The target is a response regulatory domain-containing protein from unclassified Bacteroidota, possibly just one domain of it.

Target sequence: MAGKYNGNQYPNGMKNRLIFFVDDDKMMLNLMEYTFKCREGFEVKSYFSGEECIENLKLNPDLIVLDYILGDDDSQKMSGLQTLKKINQSGKNISVVILSREKSEALIQEFIKYGAKKYVIKDDYFIDTLVETIDNHFLELNSPR

Starting minibinder sequence: MSEKEKIRKKVKEYREEIEKLEEFVEEYPISEEDREYLYELLEDLEDKVEEMRKKGPSNEEEIKKLIIQIYKEIWRKQ

Backbone model:
Amino acid sequence: MAGKYNGNQYPNGMKNRLIFFVDDDKMMLNLMEYTFKCREGFEVKSYFSGEECIENLKLNPDLIVLDYILGDDDSQKMSGLQTLKKINQSGKNISVVILSREKSEALIQEFIKYGAKKYVIKDDYFIDTLVETIDNHFLELNSPR
Amino acid sequence: MSEKEKIRKKVKEYREEIEKLEEFVEEYPISEEDREYLYELLEDLEDKVEEMRKKGPSNEEEIKKLIIQIYKEIWRKQ
Repeated sequence: MAGKYNGNQYPNGMKNRLIFFVDDDKMMLNLMEYTFKCREGFEVKSYFSGEECIENLKLNPDLIVLDYILGDDDSQKMSGLQTLKKINQSGKNISVVILSREKSEALIQEFIKYGAKKYVIKDDYFIDTLVETIDNHFLELNSPR
Repeated sequence: MSEKEKIRKKVKEYREEIEKLEEFVEEYPISEEDREYLYELLEDLEDKVEEMRKKGPSNEEEIKKLIIQIYKEIWRKQ
């Protein structure tokens, strides 16, 4: 049951988990929003750029799902890596999951080096992988090790 | 809000989602055969939303799953 942590199981005063989705592809944002808006226990906000994401960090998201490639070859827009670095520099300790079609081990390790919690490959099954990743993240937060 | 008003609001939201999906199906560079298949799925979705309008929201989970399925198919076929 993927929704076990969602909904009204929590005591009075518990907040929904706030997730940011950051991707410049409208279809991708709609898919992710729709997938998670329908699940109890989540509040979703979507941003089309790293800049918008950074401007809204004051909302204190519990998790950011960040597309690696934000913007094409436009040098005036923040890349996914630049966005990750700024999130970490904010000092807010926000977990970041990277989404990307790129499978290069060297690139994956670079994002991990800069503090990404997880890297999810945008393959045919990525939305199911993303749901599992997010559910496990919040399960781990509720379970002492 | 009455039960009928809640249903009307949900139907409106799902019809807006169908419009978005139709735009994506038209915009994406996919084969004519795949586009025809996707339009068949969209017709099925429209039928399910109309069923919800007439009979209430018992099929709402089917609607949600089909929306996600259509998004996934567009992703796979581009």

Every structure and binding outcome here is a computed prediction, not a measurement.

Round 1 makes Y71->M and W75->N in binder helix 3. Y71 lies against target M27, N30 and L31, while W75 contacts target M27, M28, R101, K122, D124 and F126 and hydrogen-bonds to the D123 backbone. Would this variant lose grip?

Prediction: Yes, its grip would loosen greatly. No reliable bound arrangement emerges. Removing both aromatic rings probably strips away too much packing surface, though their effects cannot be separated.

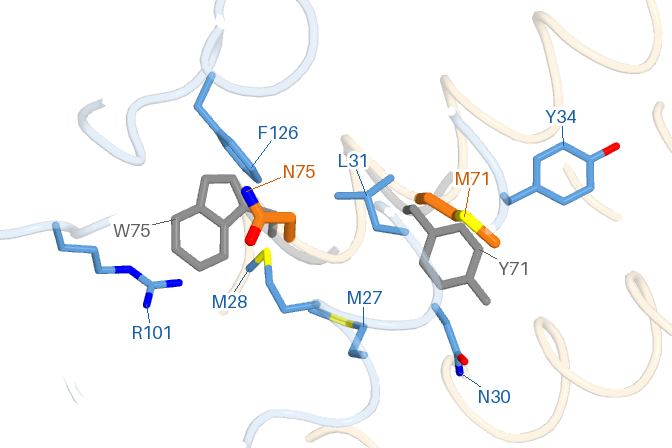
W75->N and Y71->M near target M27, L31 and F126, with old side chains gray, new ones orange and target residues blue. Here and below, any dashes link polar atoms that lie close in one sampled model; the text follows the consensus of the predictions, so the two can differ.

Round 2 pairs W75->N with I7->V, at a helix 1 position with no lasting target contact. Does binding go up, down or stay flat?

Prediction: Down, sharply. Again the binder cannot be placed with confidence. The shared W75->N is the likelier cause, since a small polar amide is a poor replacement for a broad ring against methionines and phenylalanine.

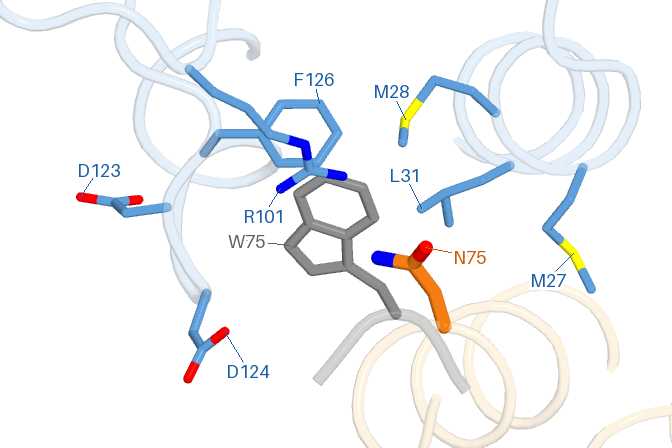
W75->N near target M27, M28, R101 and F126.

Round 3 combines Y14->W, I68->L and Y71->F. Binder Y14, in helix 1, grazes target Y34, I68 rests on it, and Y71 covers target M27, N30 and L31. Is the variant better, worse or the same?

Prediction: Worse, so the starting sequence remains the working design. The binder shifts, with W14 and I67 meeting target C38, L68 meeting T35, F71 meeting L31 and Y34, and W75 reaching L31. Contacts from binder F24 to target K26, Y28 to D25 and W75 to M27 disappear, and the new packing apparently fails to compensate.

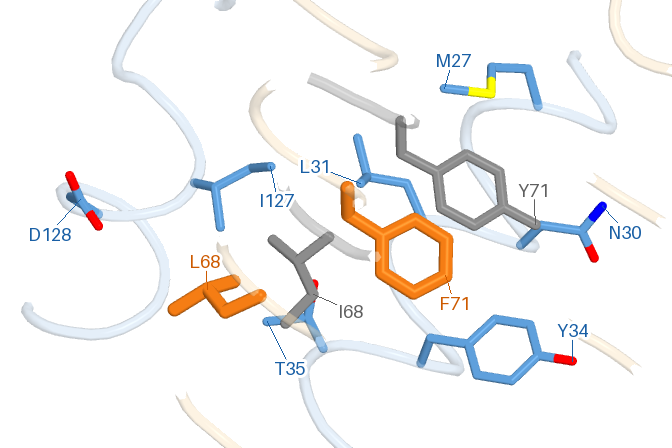
Y71->F and I68->L near target L31, Y34 and T35.

Round 4 makes Y14->F, K64->Q and W75->F. Binder Y14 skims target Y34, K64 in helix 3 leans on target Y34 and C38, and W75 fills the site around target M28 and F126. Would the grip weaken?

Prediction: No, it would tighten, and this becomes the working design. F14 still skims target Y34, and Q64 contacts C38. F75 keeps target M27, M28, R101, K122 and F126 without tryptophan's hydrogen bond, suggesting that ring packing matters more than that bond. No single substitution can take the credit.

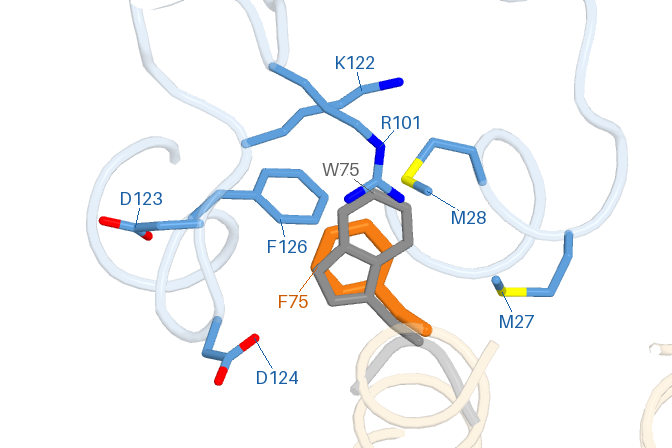
W75->F near target M28, R101, K122 and F126.

Round 5 makes Y71->M and E73->D in helix 3. Y71 sits on target M27, N30 and L31, while E73 has no regular target partner. Is binding up, down or flat?

Prediction: Down. M71 contacts target N30, L31 and Y34 but not M27. New hydrogen bonds, from binder E17 to target N30 and Y28 to the M27 backbone, do not rescue it. Flexible methionine may fit less snugly, and aspartate may weaken the helix.

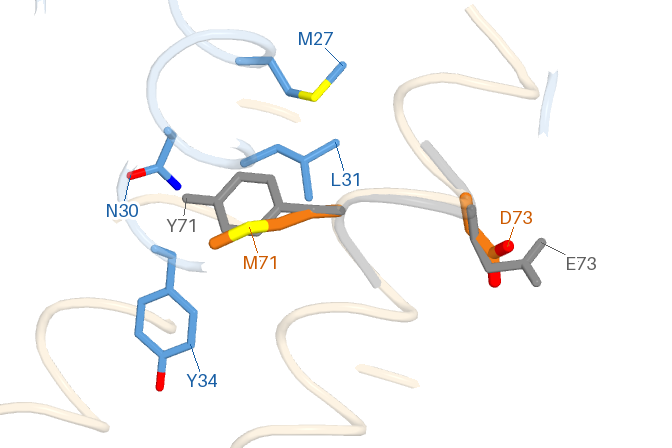
Y71->M and E73->D, with target M27, N30, L31 and Y34.

Round 6 combines Y71->M with E40->S in helix 2 and K65->D in helix 3. Of the old residues, only Y71 steadily touches the target, at M27, N30 and L31. Better, worse or the same as the working design?

Prediction: Much worse. M71 keeps those partners and adds target Y34, while binder F75 loses target M27. These modest changes hardly explain the drop, and altered charge or helix stability may contribute.

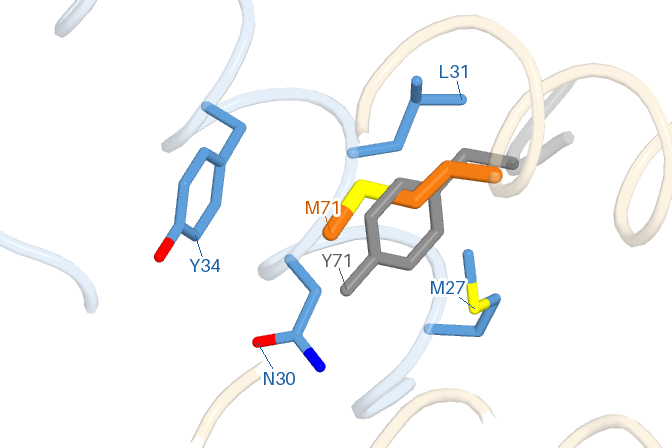
Y71->M near target M27, N30, L31 and Y34.

Round 7 makes F24->P, Y28->F and R76->Q. F24, in helix 1, covers target K26, M27 and N30. The loop residue Y28 touches target M27 and hydrogen-bonds to D25, and R76, in helix 3, bonds to the target's D124 backbone. Would the variant lose its hold?

Prediction: Yes, by a wide margin, and no dependable complex emerges. Proline can disrupt a helix, phenylalanine lacks tyrosine's hydrogen-bonding hydroxyl, and glutamine has less reach than arginine. Any of these could contribute.

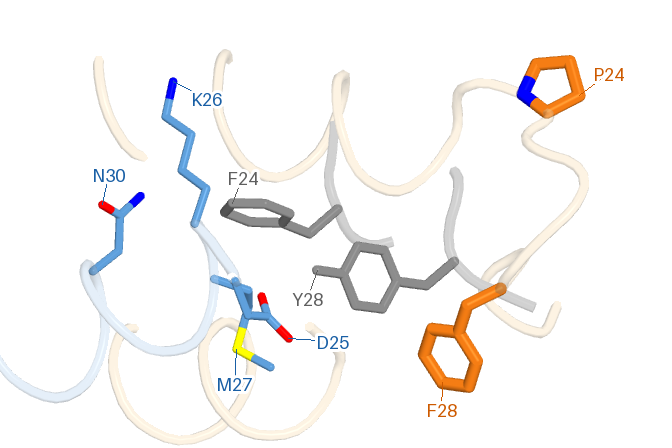
F24->P and Y28->F, laid onto the earlier design's pose, near target D25, K26, M27 and N30.

Round 8 makes Y71->M and F75->N. Y71 meets target M27, N30 and L31, and F75 meets target M27, M28, R101, K122 and F126. Up, down or flat for binding?

Prediction: Far down. M71 keeps its partners and adds target Y34, but N75 only brushes M27, M28 and F126. Binder R76 also loses its bond to the target's D124 backbone. The drop exceeds that of round 5, consistent with asparagine underfilling the site.

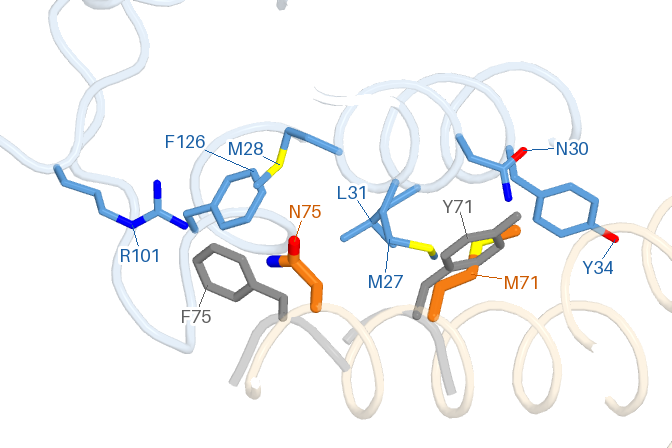
F75->N and Y71->M near target M27, M28, L31 and F126.

Round 9 makes F24->T, Q64->E and R76->T. F24 covers target K26, M27 and N30, Q64 touches target C38, and R76 holds target D124. Is this better, worse or the same?

Prediction: Much worse. T24 just reaches target M27, E64 grazes Y34 and C38, and T76 has no lasting contact. The threonines are probably too short, and the interface thins at every changed position.

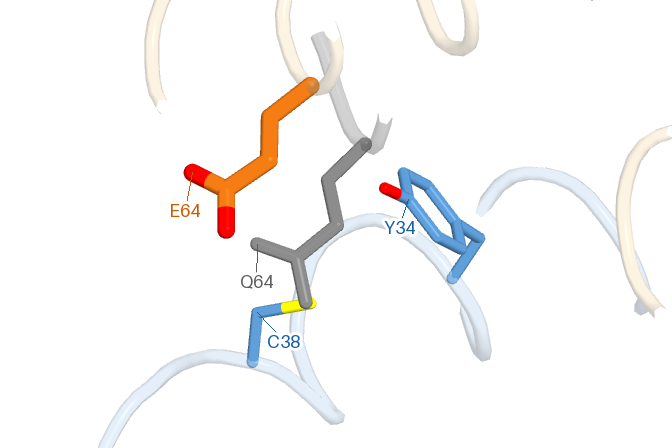
Q64->E near target Y34 and C38.

Round 10 makes Y71->V and Q78->W. Y71 lies on target M27, N30 and L31, while Q78, the binder's last residue, brushes target M27 and R101. Would the grip loosen?

Prediction: Yes, greatly, with no trustworthy placement of the binder. Valine is short and poorly suited to helices, and a terminal tryptophan might crowd the interface. Either could be responsible.

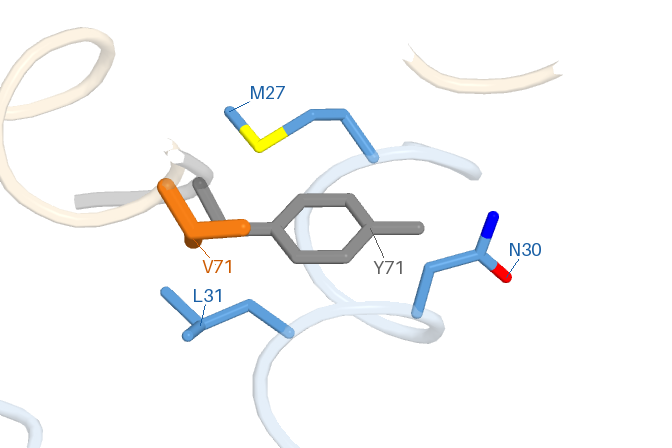
Y71->V, laid onto the earlier design's pose, near target M27, N30 and L31.

Round 11 makes R8->K, F14->Y and Q64->K. R8, in helix 1, has no steady target partner, F14 skims target Y34, and Q64 meets target C38. Does binding move up, down or stay flat?

Prediction: Down, steeply. K8 stays out of contact, Y14 and K64 only graze target Y34, and binder R76 loses its bond to the target's D124 backbone. Positions 14 and 64 have reverted here, so at least one of their round 4 substitutions probably matters, although R8->K clouds the comparison.

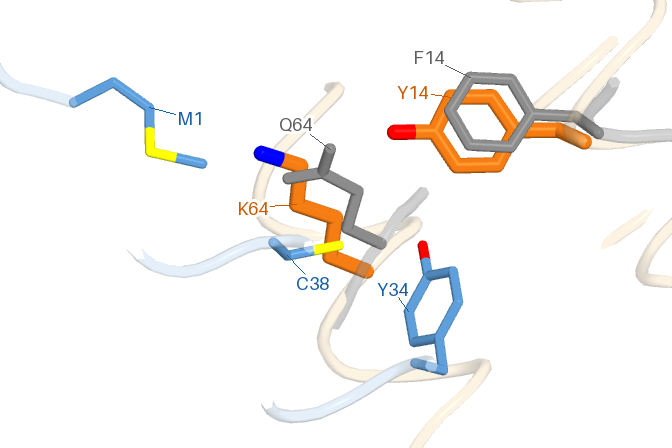
Q64->K and F14->Y, with target M1, Y34 and C38.

Round 12 makes Y28->R and M52->I. Y28 hydrogen-bonds to target D25 and rests on M27, while M52, in helix 2, makes no sustained target contact. Better, worse or the same as the working design?

Prediction: Better, and both substitutions carry forward. R28 forms a salt bridge with target D25 and still lies against M27. Arginine's charged tip and long aliphatic stem plausibly suit this pair of neighbors. I52 stays off the target, though it may help indirectly.

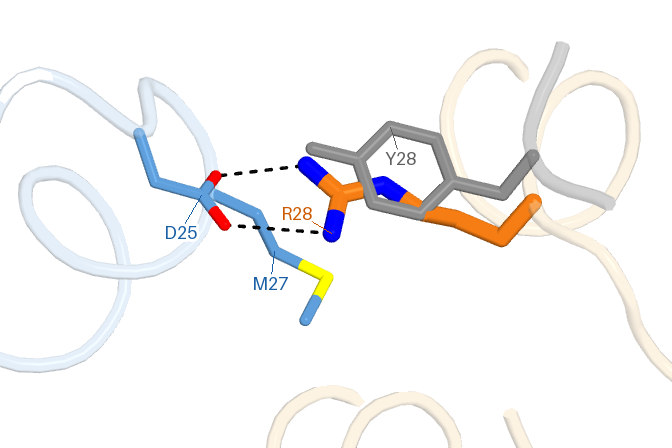
Y28->R near target D25 and M27.

Round 13 makes Q64->E and I68->F. In the working design, Q64 contacts target Y34 and C38, and I68 contacts Y34. Would this variant lose grip?

Prediction: Yes, its grip would loosen. F68 spreads over target L31, Y34 and T35, but E64 only skims Y34, and binder R76 loses its bond to the target's D124 backbone. The added bulk may nudge helix 3, or a charge may be unwelcome at position 64.

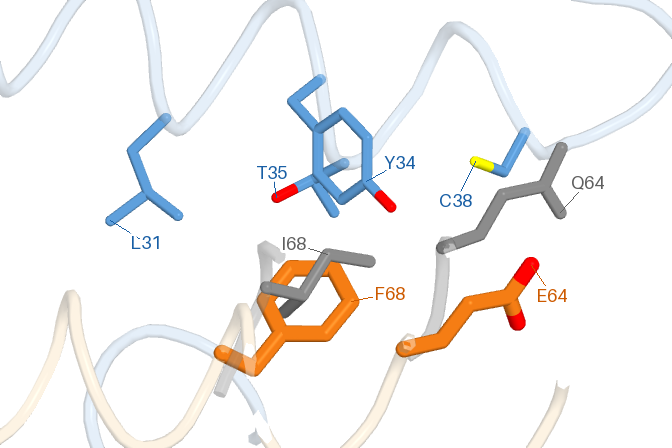
I68->F and Q64->E near target L31, Y34, T35 and C38.

Round 14 makes F24->M, I52->M and Q64->K. F24 covers target K26, M27 and N30, I52 is out of contact, and Q64 touches target Y34 and C38. Is binding up, down or flat?

Prediction: Down, by a lot. M24 loses target K26, K64 loses Y34, and binder Y71 slips off target M27, while M52 stays clear of the target. Thinner packing along the target helix is a likely cause, though the reversion at position 52 may also count.

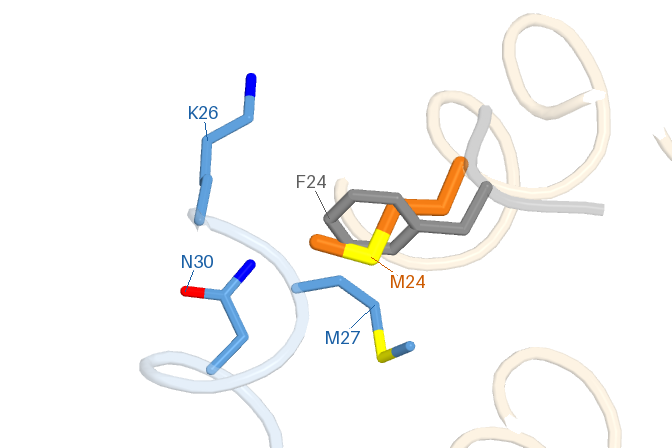
F24->M near target K26, M27 and N30.

Round 15 makes F24->R and Q64->W. F24 rests on target K26, M27 and N30, and Q64 on target Y34 and C38. Is the variant better, worse or the same?

Prediction: Far worse, and the bound arrangement is uncertain. Arginine would bring a positive charge beside target K26, and tryptophan may be too bulky beside Y34 and C38.

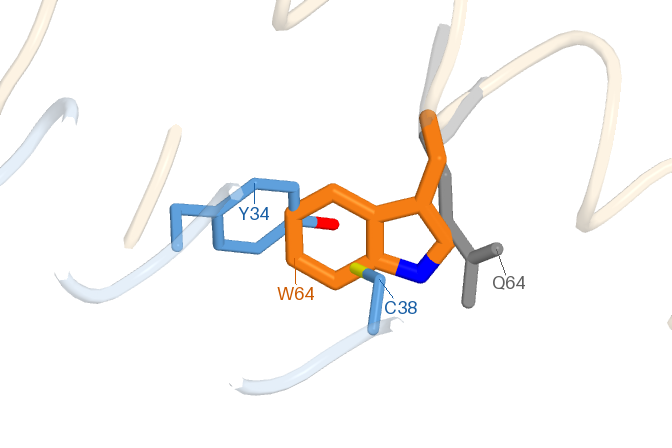
Q64->W, laid onto the earlier design's pose, near target Y34 and C38.

Round 16 makes F75->H and R76->K. F75 now contacts target M28, R101, K122, D123, D124 and F126, and R76 touches target D124 and bonds to its backbone. Would the hold weaken?

Prediction: Yes, it would loosen. H75 retains only target M28, and K76 touches D124 without the hydrogen bond. A smaller, more polar ring probably fills the site less well, and lysine lacks arginine's broad hydrogen-bonding tip.

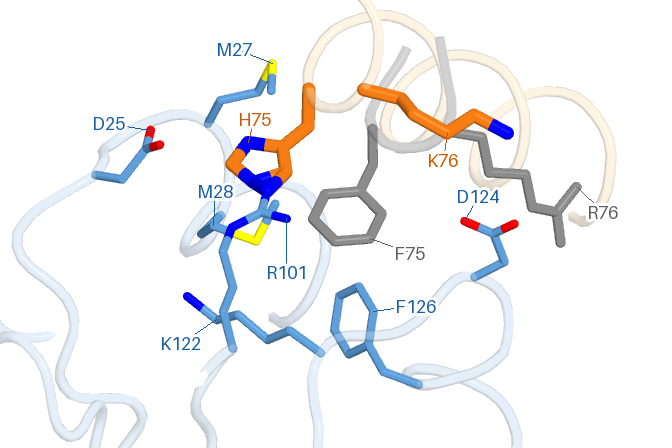
F75->H and R76->K near target M28, R101, D124 and F126.

Round 17 makes I52->F and Y71->L. I52 has no steady target contact, and Y71 covers target M27, N30 and L31. Up, down or flat?

Prediction: About flat, so the working design is kept. L71 holds target N30 and L31 but loses M27, binder E17 gains a hydrogen bond to target N30, and F52 remains out of contact. A ring at position 71 therefore seems dispensable, at least alongside I52->F.

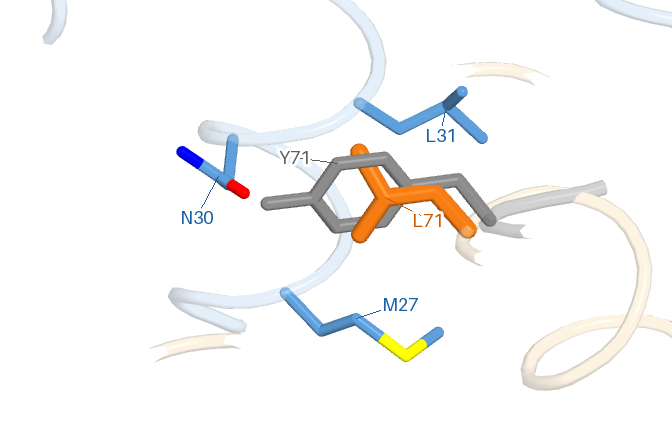
Y71->L near target M27, N30 and L31.

The best design overall comes from round 12 and carries Y14->F, Y28->R, M52->I, K64->Q and W75->F. It is predicted to bind far better than the start, with a confidently modelled interface.

Final sequence: MSEKEKIRKKVKEFREEIEKLEEFVEERPISEEDREYLYELLEDLEDKVEEIRKKGPSNEEEIQKLIIQIYKEIFRKQ

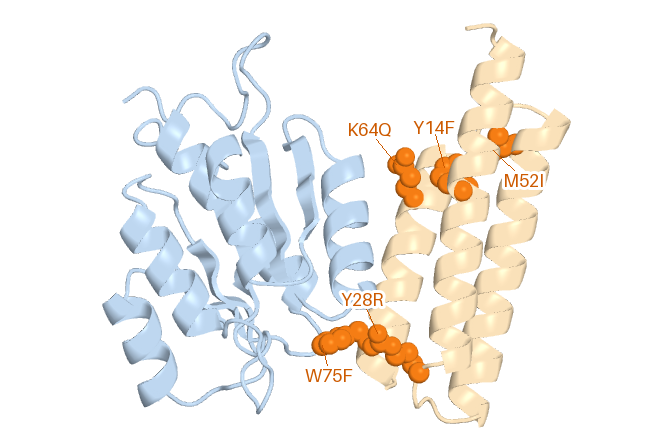
The final complex, with the target pale blue, the binder pale orange and side chains that differ from the start as orange spheres.

The predictions favor a binder that covers the target's helical surface from M27 to C38 and reaches the loop around D124. Binder position 75 suits a hydrophobic aromatic ring, phenylalanine in the best design, against target M28, R101, K122 and F126. Position 71 suits tyrosine over target N30 and L31, with leucine apparently tolerated. Phenylalanine at 24 covers target K26, M27 and N30, and neutral glutamine at 64 meets target Y34 and C38. Binder E17, I67 and I68 add packing on target Y34, and I74 on M27.

Around this packing, the favored design pairs basic residues with the target's acidic ones. Binder R28 forms a salt bridge with D25, K72 forms one with D128, and R76 bonds to the D124 backbone.

The predictions disfavor variants with asparagine or histidine at 75, methionine or valine at 71, a charge or tryptophan at 64, or any tested replacement of F24, I68 or R76. Every substitution came with others, so these preferences are inferences, firmest where the same pattern recurs.